# A nanobody against a gelsolin-like domain from Lokiarchaeota

A phenylalanine stood out from a helical stretch of the target, with a lysine and arginines as neighbors and a patch of β-sheet alongside. This site belonged to a gelsolin-like domain-containing protein from a Candidatus Lokiarchaeota archaeon, and the binder was a 126-residue nanobody. All structures and binding outcomes described here were computed predictions, not measurements.

Target sequence: MEAELKDYAVYKLDSESEEFEELHTEGKLLTNFLNSDSVLIFLDQLSKVLWLWHGANTTPRLKFIAARKSPNLRDRVAIDYKISAIDENREPERFKLLVGLK

Starting nanobody: EVQLVESGGGLVQPGGSLRLSCAASGRISSDYIMAWFRQAPGQEREFVAGIFLFIDIPLYADSVRGRFTNSRDNSKNTLYLQMNSLRAEDTAVYYCAAILNDIDIFVLTPDDKPYWGQGTLVTVSS

Predicted starting complex, target first:
Amino acid sequence: MEAELKDYAVYKLDSESEEFEELHTEGKLLTNFLNSDSVLIFLDQLSKVLWLWHGANTTPRLKFIAARKSPNLRDRVAIDYKISAIDENREPERFKLLVGLK
Amino acid sequence: EVQLVESGGGLVQPGGSLRLSCAASGRISSDYIMAWFRQAPGQEREFVAGIFLFIDIPLYADSVRGRFTNSRDNSKNTLYLQMNSLRAEDTAVYYCAAILNDIDIFVLTPDDKPYWGQGTLVTVSS
Repeated sequence: MEAELKDYAVYKLDSESEEFEELHTEGKLLTNFLNSDSVLIFLDQLSKVLWLWHGANTTPRLKFIAARKSPNLRDRVAIDYKISAIDENREPERFKLLVGLK
Repeated sequence: EVQLVESGGGLVQPGGSLRLSCAASGRISSDYIMAWFRQAPGQEREFVAGIFLFIDIPLYADSVRGRFTNSRDNSKNTLYLQMNSLRAEDTAVYYCAAILNDIDIFVLTPDDKPYWGQGTLVTVSS
């Protein structure tokens, strides 16, 4: 059986555990994970960026936790990648191409 | 030991602008968040804006988002707070702080030991 190759991964900050958890992306559009109440990290292998995406309804405290925990995630899954914070409805074009937003 | 000195406070009309500065003694480790807090009379000190030094990500309280901008000048070891569209409710003593990034800046405890500046007064009044 051929090993499955992933060009990307999605992580969601769990506010209770204060840790990023990998989401099950198989068979799903990445736009399905965008949620205004969530902070997410999208792994972009081509750009070597972890996109730290802030949903529009997230609190400053949740964004603080996400920023604090993001380097630990990077060191586990994407060493030396840049972490770039972005806000819902102000996403750069490279992020839109990654996830399939128009 | 880190010492922080704020400046730039003063009296300003509603809708006006001020720029606060926080000069730090020595170099501050990237393990810190540099932040602005404020305290109005009879109120508890509240978070205003901050920046994680290790990844240069700014944070803002909802009450100031879009009006205040946090920035820093590494060559001068200085943190700035540009305050635009000031309102009467922004009147407070503003404090600069350096806080280890493993501390929850929204729920400080007595065991947490931030470095604090002396404060600079901002008064927004017609």

Residues are numbered sequentially along each chain, without an antibody numbering scheme. In the starting model, the target's Phe64 was surrounded by the nanobody's Ile33 (CDR1), Phe52 and Leu59 (CDR2), and Ile105 and Phe106 (CDR3). Nanobody Asp104 and Arg65 formed salt bridges with target Arg61 and Asp87, respectively.

In each round, a script made two substitutions in the working design, the best nanobody up to that point, and the variant was compared with it.

## Round 1: p.Phe52Tyr + p.Phe54Leu

There was reason to expect that p.Phe52Tyr + p.Phe54Leu would weaken binding. In CDR2, Phe52 had lain against the target's Phe64, Ala67 and Arg68, whereas tyrosine reached only the latter two. Leu54 still met target Pro71, but the nanobody's Ile57 lost Ala67. The added hydroxyl may have been awkward in this largely nonpolar spot. The starting nanobody remained the working design.

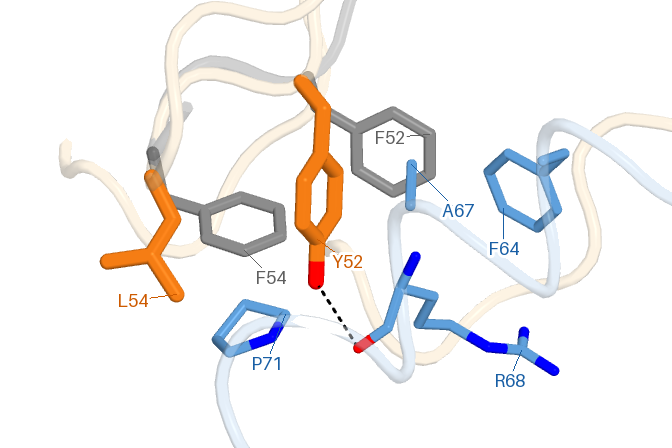
The p.Phe52Tyr + p.Phe54Leu substitutions near target Phe64, Ala67, Arg68 and Pro71, with old side chains gray, new ones orange and target residues blue. Each close-up shows one of several predicted models, with close polar atoms joined by dashes; the description keeps to bonds found in a majority of the models.

## Round 2: p.Ile57Val + p.Phe106Asp

Engineered into the working design, p.Ile57Val + p.Phe106Asp greatly loosened predicted binding. Ile57 had touched the target's Ala67, and Phe106 had covered its Pro60, Arg61 and Phe64. The variant could not be placed reliably, so its contacts were unknown. Exchanging a broad ring for a small charged group plausibly cost nonpolar contact, even with an arginine nearby. The pair was discarded.

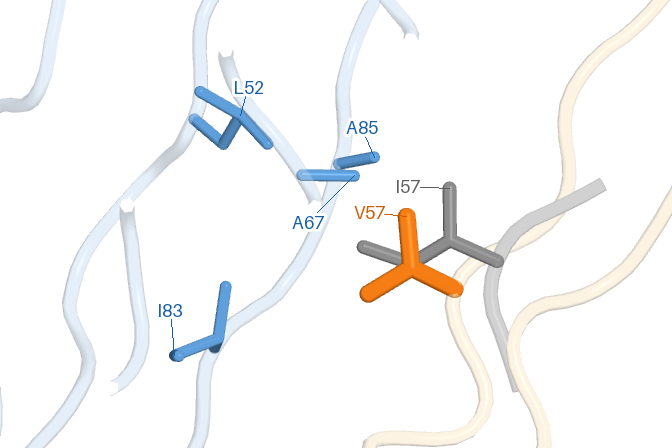
The p.Ile57Val substitution near target Leu52, Ala67, Ile83 and Ala85.

## Round 3: p.Asn101Glu + p.Asp104Ser

Variant p.Asn101Glu + p.Asp104Ser was predicted to be strongly affinity-lowering and was dropped. In CDR3, Asn101 had only grazed the target's Phe64 and Arg68, while Asp104 had paired with its Arg61. No trustworthy complex emerged. Serine cannot form a salt bridge, and a new negative charge elsewhere in the loop apparently did not compensate.

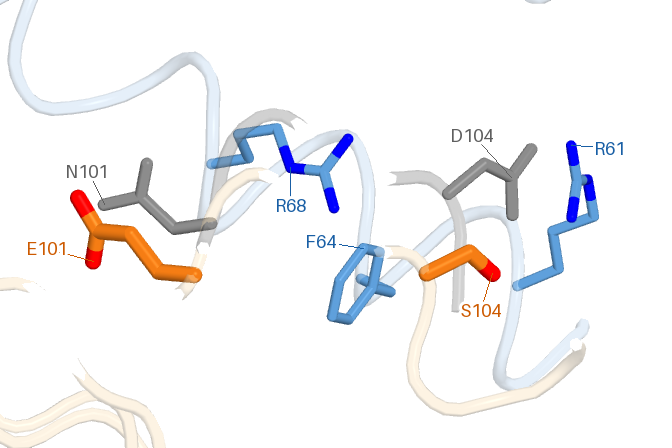
The p.Asn101Glu + p.Asp104Ser substitutions beside target Arg61, Phe64 and Arg68.

## Round 4: p.Ile55Ser + p.Asp104Gln

The computed consequence of p.Ile55Ser + p.Asp104Gln was much weaker binding. Serine removed most of the CDR2 side chain that had rested on target Pro71, and glutamine removed the charge facing target Arg61. Either loss could have mattered, but the binding geometry was too uncertain to tell. Neither substitution was kept.

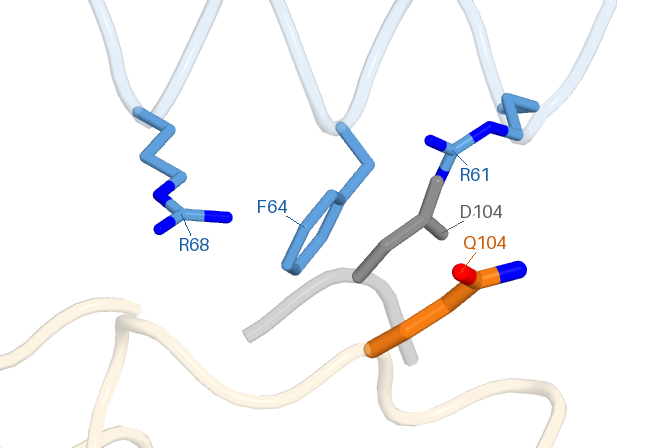
The p.Asp104Gln substitution beside target Arg61, Phe64 and Arg68.

## Round 5: p.Ile33Val + p.Phe52Val

By the model's reckoning, the p.Ile33Val + p.Phe52Val variant was a far weaker binder than the working design. Both original side chains had pressed against the target's Phe64, and the variant found no dependable placement. Shortening both at once may have left that ring poorly enclosed, although this said little about either valine alone. The working design stood.

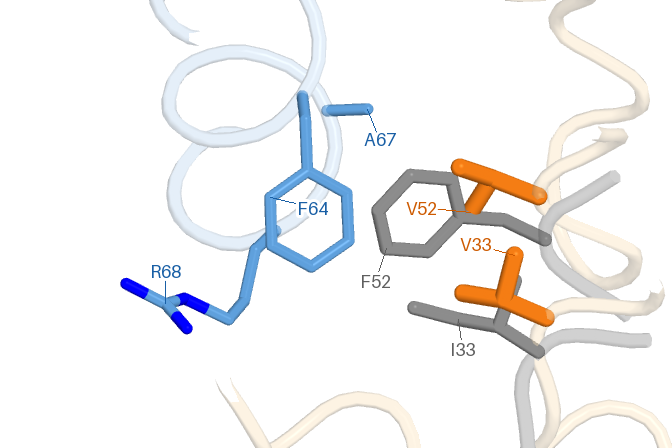
The p.Ile33Val + p.Phe52Val substitutions near target Phe64, Ala67 and Arg68.

## Round 6: p.Phe52His + p.Phe54Gln

The prediction for p.Phe52His + p.Phe54Gln was a steep decline in binding, and the pair was set aside. The two phenylalanines had covered the target helix from Phe64 to Pro71. Polar replacements pay to shed water and would find few side-chain partners on such a surface. That explanation remained an inference, since no reliable arrangement was obtained.

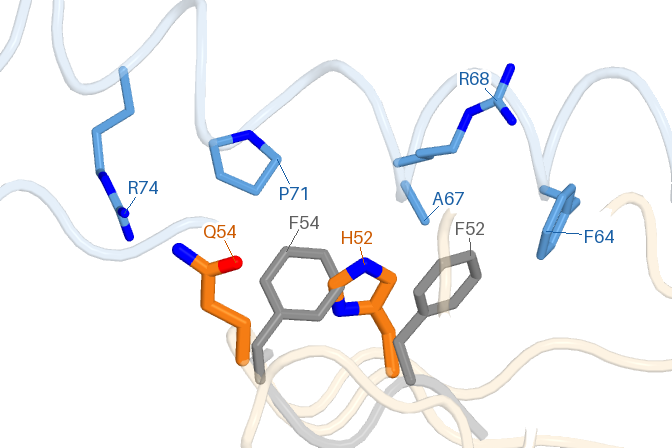
The p.Phe52His + p.Phe54Gln substitutions near target Phe64, Ala67, Arg68 and Pro71.

## Round 7: p.Ile57Tyr + p.Asp102Glu

Introducing p.Ile57Tyr + p.Asp102Glu tightened predicted binding. Where Ile57 had touched target Ala67 on the helix, Tyr57 reached the sheet, lying against the target's His54, Ala85 and Asp87 and hydrogen-bonding to His54 and Asp87. Tyrosine suits such a mixed surface because it combines a flat ring with a hydroxyl that both donates and accepts hydrogen bonds.

Glu102, like the aspartate before it, merely brushed target Arg68. Elsewhere, the nanobody's Leu59 gained target Pro60 and its Phe52 lost Arg68. The contacts pointed toward Tyr57, though its effect was not isolated. Both substitutions entered the working design.

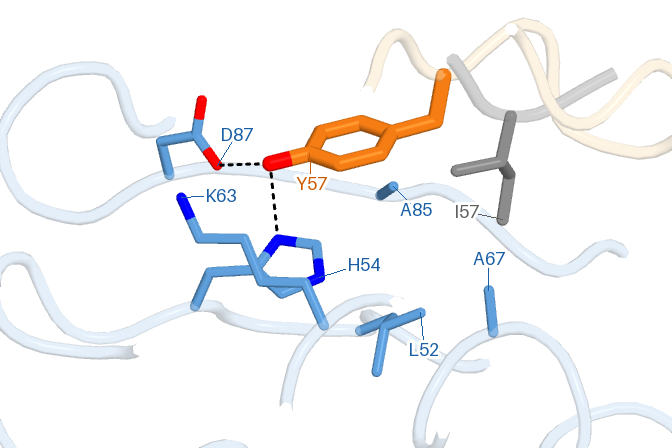
The p.Ile57Tyr substitution among target His54, Ala67, Ala85 and Asp87.

## Round 8: p.Phe52Val + p.Tyr57Leu

Variant p.Phe52Val + p.Tyr57Leu was classed as roughly affinity-preserving in the model. Val52 only skimmed the target's Phe64 and Ala67, and Leu57 retained contact with target His54 but made no hydrogen bonds. The nanobody's Leu59 and Asp62 also lost target Pro60. These losses did not explain the level outcome, and the substitutions may have had opposing effects. The working design was unchanged.

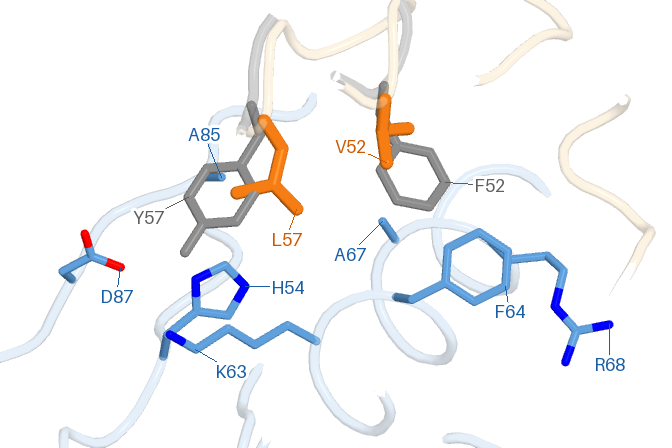
The p.Phe52Val + p.Tyr57Leu substitutions near target His54, Phe64, Ala67, Ala85 and Asp87.

## Round 9: p.Asn101Phe + p.Glu102Asp

The modeled result of p.Asn101Phe + p.Glu102Asp was essentially preserved binding. Phe101 settled against the target's Arg68 and Pro71, where asparagine had made only glancing contact with the helix. Position 102 stayed at the fringe of Arg68. The added ring contact brought no clear net gain, and the pair was not adopted.

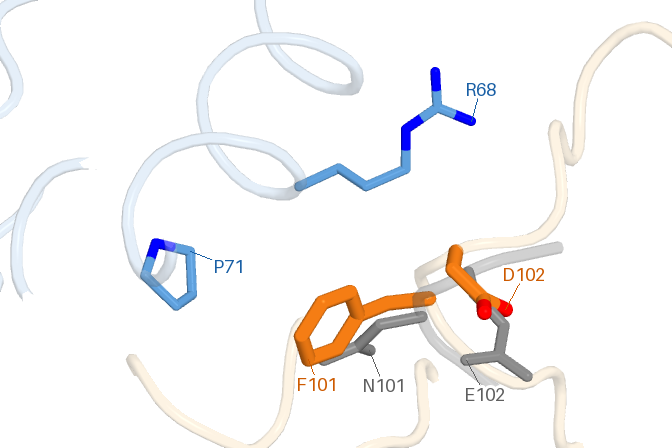
The p.Asn101Phe + p.Glu102Asp substitutions beside target Arg68 and Pro71.

## Round 10: p.Phe52Leu + p.Asp104Tyr

The model judged p.Phe52Leu + p.Asp104Tyr a much weaker binder than the working design. Leu52 kept the target's Phe64 but lost Ala67. Tyr104 lay against target Arg61 and Phe64 and hydrogen-bonded to the arginine, replacing the salt bridge. A neutral hydrogen bond may have been a poor exchange for complementary charge, though the leucine could also have contributed. The variant was rejected.

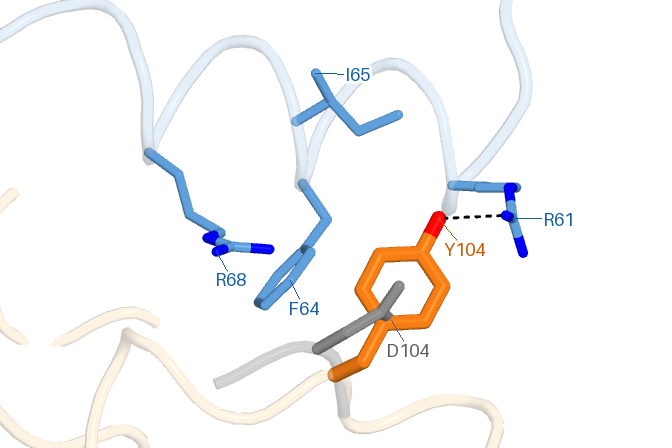
The p.Asp104Tyr substitution near target Arg61, Phe64 and Arg68.

## Round 11: p.Ile103Thr + p.Phe106Asn

Binding was expected to be much weaker with p.Ile103Thr + p.Phe106Asn, which was not retained. Ile103 had been marginal to target Phe64, whereas Phe106 had spanned Pro60, Arg61 and Phe64. The complex could not be modeled with confidence. Together with round 2, this suggested that position 106 needed nonpolar bulk, which neither a charged nor a neutral small polar residue supplied.

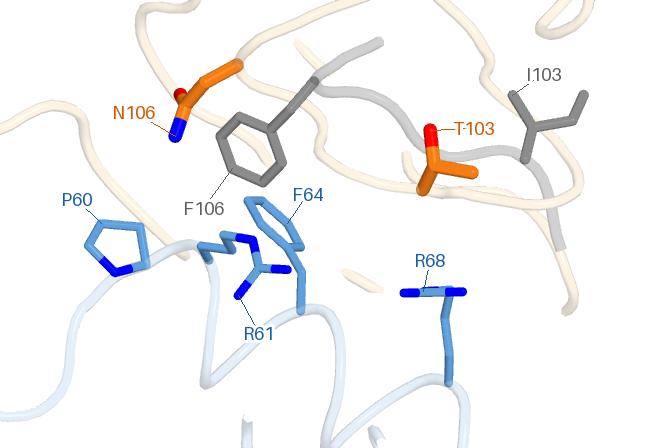
The p.Ile103Thr + p.Phe106Asn substitutions near target Pro60, Arg61, Phe64 and Arg68.

## Round 12: p.Leu59Ile + p.Asn101Tyr

Built into the working design, p.Leu59Ile + p.Asn101Tyr strengthened computed binding, and both were carried forward. Ile59 met the same target residues as leucine: Pro60, Lys63 and Phe64. Tyr101 replaced the faint contacts of asparagine with a ring against target Arg68 and Pro71, both good partners for an aromatic face. Phenylalanine had made those contacts in round 9 without a net gain, so the difference could have lain in the hydroxyl, the branching of Ile59 or the retained Glu102.

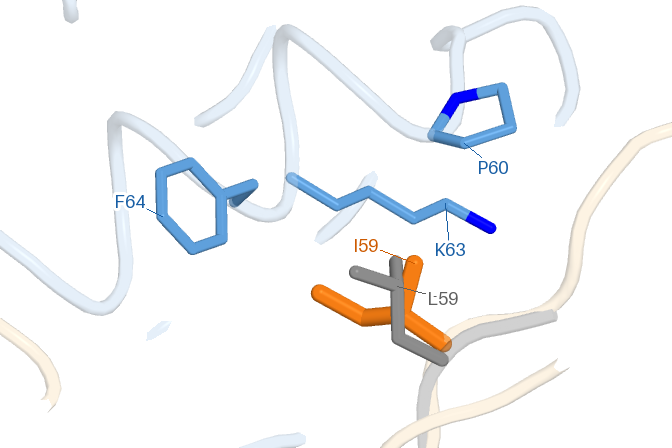
The p.Leu59Ile substitution beside target Pro60, Lys63 and Phe64.

## Round 13: p.Phe52Tyr + p.Glu102Ala

Variant p.Phe52Tyr + p.Glu102Ala was predicted to lower affinity sharply. Tyr52 kept the target's Phe64 and Ala67 and added a hydrogen bond to the Phe64 backbone. Ala102 remained peripheral to target Arg68, but the nanobody's Tyr101 lost its contact with that arginine. Crowding at position 52 or the loss of a negative charge near Arg68 may have outweighed the new bond. The pair was discarded.

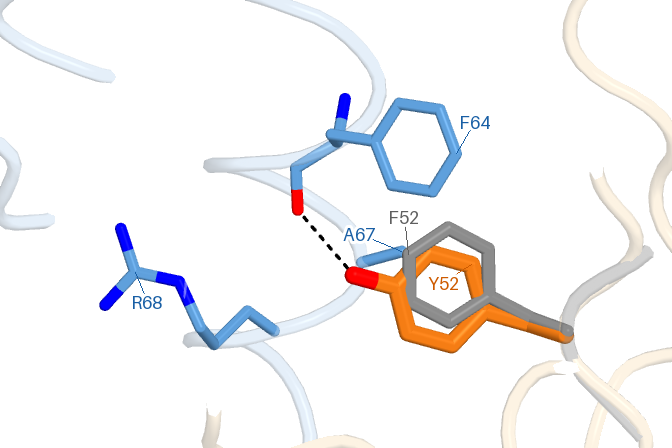
The p.Phe52Tyr substitution near target Phe64, Ala67 and Arg68.

## Round 14: p.Phe52Glu + p.Asp104Met

The predicted effect of p.Phe52Glu + p.Asp104Met was greatly weakened binding. Glu52 kept target Ala67 and formed a salt bridge with Arg68 but left Phe64. Met104 touched Phe64 and gave up the bridge to Arg61. The whole nanobody shifted: its Ser30, Phe47 and Ile55 gained contacts, while Tyr57 no longer lay against target Asp87, and Asp62 and Tyr101 lost Pro60 and Pro71, respectively. Relocating the charge apparently disturbed the wider fit, and the working design stood.

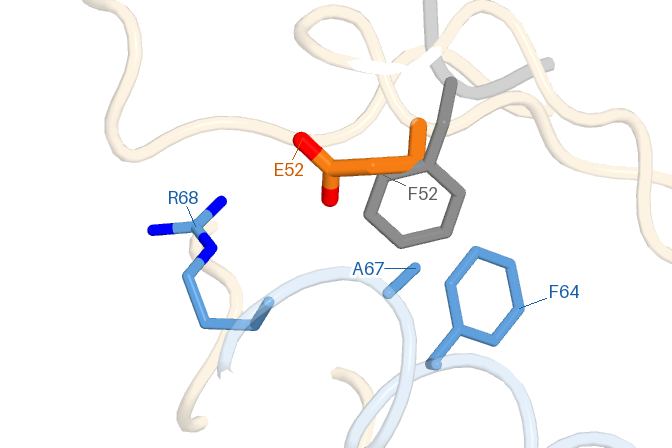
The p.Phe52Glu substitution near target Phe64, Ala67 and Arg68.

## Round 15: p.Ile33Met + p.Tyr57Trp

In the model's estimate, p.Ile33Met + p.Tyr57Trp bound far more weakly than the working design. Met33 still touched target Phe64. Trp57 lay against the target's His54, Lys63 and Ala85 but lost Asp87 and the hydrogen bonds. Since leucine had also lacked those bonds in round 8, the bulk of tryptophan or the flexibility of methionine may have contributed. Neither was kept.

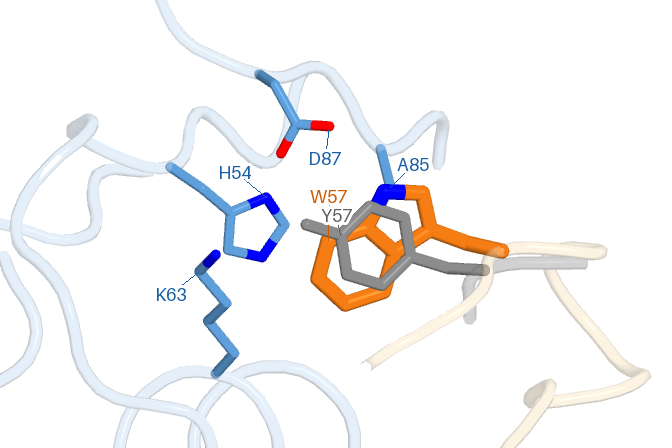
The p.Tyr57Trp substitution among target His54, Lys63, Ala85 and Asp87.

## Round 16: p.Tyr57Phe + p.Ile59His

There was reason to expect much weaker binding from p.Tyr57Phe + p.Ile59His, which was dropped. Phe57 preserved the ring contacts with the target sheet but could not hydrogen-bond. His59 kept target Lys63 and Phe64 and lost Pro60. The nanobody's Asp62 also left Pro60, and Phe106 left both Pro60 and Arg61, while Phe54 and Ile55 gained target Ile83 and Ala85, respectively. A polar ring at 59 may have loosened that end of the helical interface, compounding the missing hydroxyl.

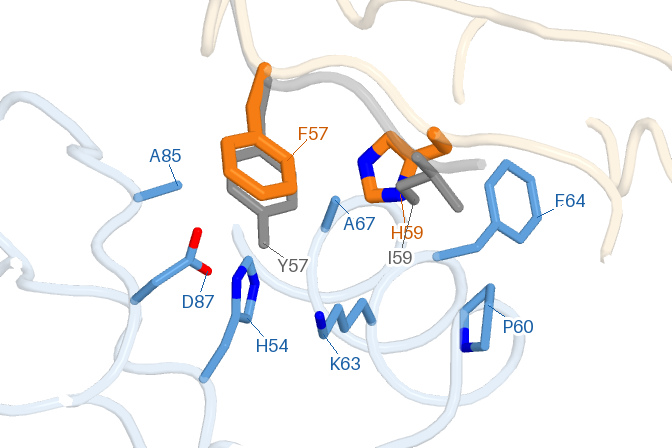
The p.Tyr57Phe + p.Ile59His substitutions near target His54, Pro60, Lys63, Phe64 and Asp87.

## Round 17: p.Phe54Ile + p.Ile105Leu

The p.Phe54Ile + p.Ile105Leu substitutions loosened modeled binding and were not adopted. Ile54 still met target Pro71, Leu105 still met Phe64, and the nanobody's Ile55 gained Ala67. The contacts therefore gave no clear reason for the decline, although, as in round 1, an aliphatic residue at 54 may have covered the proline less well than a ring.

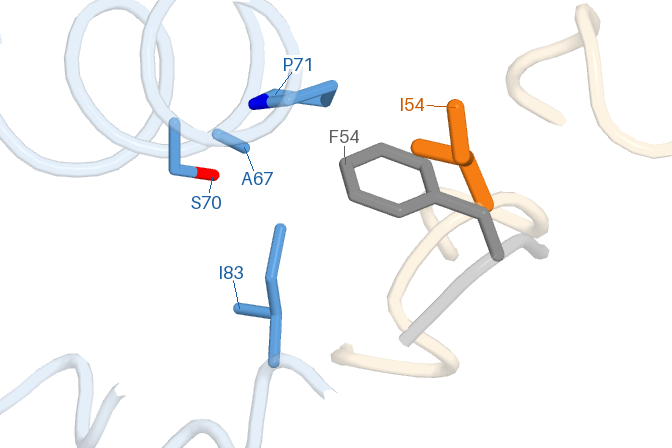
The p.Phe54Ile substitution near target Ala67, Pro71 and Ile83.

## Round 18: p.Phe52Val + p.Phe54Tyr

Variant p.Phe52Val + p.Phe54Tyr was predicted to be strongly affinity-enhancing and became the working design. Val52 maintained contact with the target's Phe64 and Ala67. Tyr54 kept Pro71, extended to Ala67 and Ile83, and hydrogen-bonded to the Ala67 backbone. The nanobody's Ile55 gained target Ala85, while its Asp62 lost Pro60.

The smaller residue at 52 may have let the tyrosine settle between helix and sheet. Val52 had accompanied a large predicted loss in round 5 and little change in round 8, so its value probably depended on its neighbors.

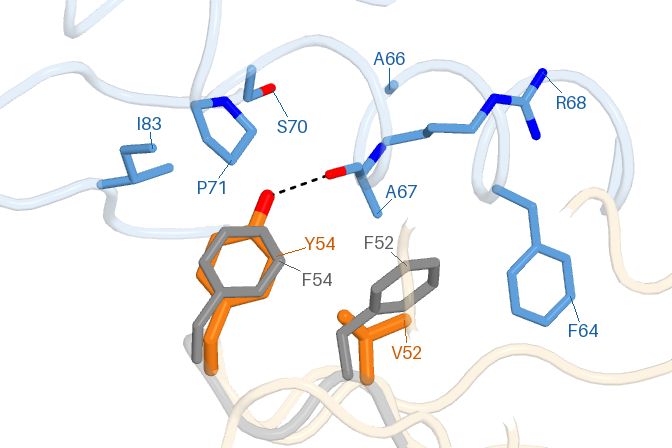
The p.Phe52Val + p.Phe54Tyr substitutions among target Phe64, Ala67, Pro71 and Ile83.

## Round 19: p.Glu102Asp + p.Ile103Val

The computed consequence of p.Glu102Asp + p.Ile103Val was largely unchanged binding. Both CDR3 positions only brushed target Arg68 before and after. Shortening peripheral side chains while preserving their chemistry seemed to matter little, and the working design was retained.

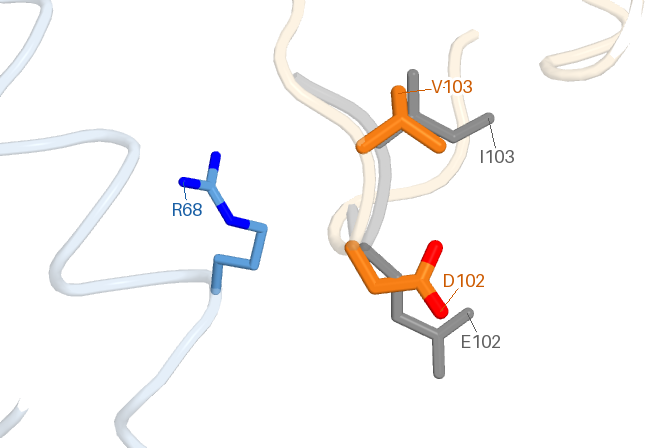
The p.Glu102Asp + p.Ile103Val substitutions beside target Arg68.

## The resulting nanobody

The best design was that of round 18, carrying p.Phe52Val + p.Phe54Tyr + p.Ile57Tyr + p.Leu59Ile + p.Asn101Tyr + p.Asp102Glu. It was predicted to bind far better than the starting nanobody, and its interface was modeled with confidence.

Final nanobody: EVQLVESGGGLVQPGGSLRLSCAASGRISSDYIMAWFRQAPGQEREFVAGIVLYIDYPIYADSVRGRFTNSRDNSKNTLYLQMNSLRAEDTAVYYCAAILYEIDIFVLTPDDKPYWGQGTLVTVSS

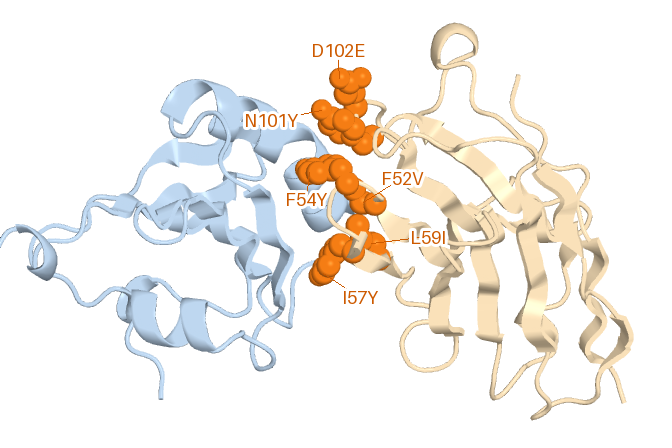
The final complex, with the target pale blue, the nanobody pale orange and side chains that differ from the start as orange spheres.

## What the predictions favored

The predictions favored a nonpolar enclosure around target Phe64, formed by the nanobody's Ile33, framework Phe47, Val52, Ile59, Ile105 and Phe106. Valine served at 52 when paired with Tyr54, and Ile59 and Phe106 also covered target Pro60.

Around that center, they favored tyrosines. Nanobody Tyr54 joined target Ala67, Pro71 and Ile83 and hydrogen-bonded to the helix backbone. Tyr57 lay on the sheet beside Ile55, with hydrogen bonds to target His54 and Asp87, and Tyr101 rested on Arg68 and Pro71. Nanobody positions 102 and 103 tolerated conservative shortening.

Every variant that replaced Asp104 fared much worse in prediction, which argued for keeping it, although its salt bridge to target Arg61 was not among the final contacts. The predictions also argued against polar or charged residues at nanobody positions 52, 59 and 106, nonaromatic residues at 54, and tryptophan or phenylalanine at 57. Because substitutions always came in pairs, each of these preferences remained an inference.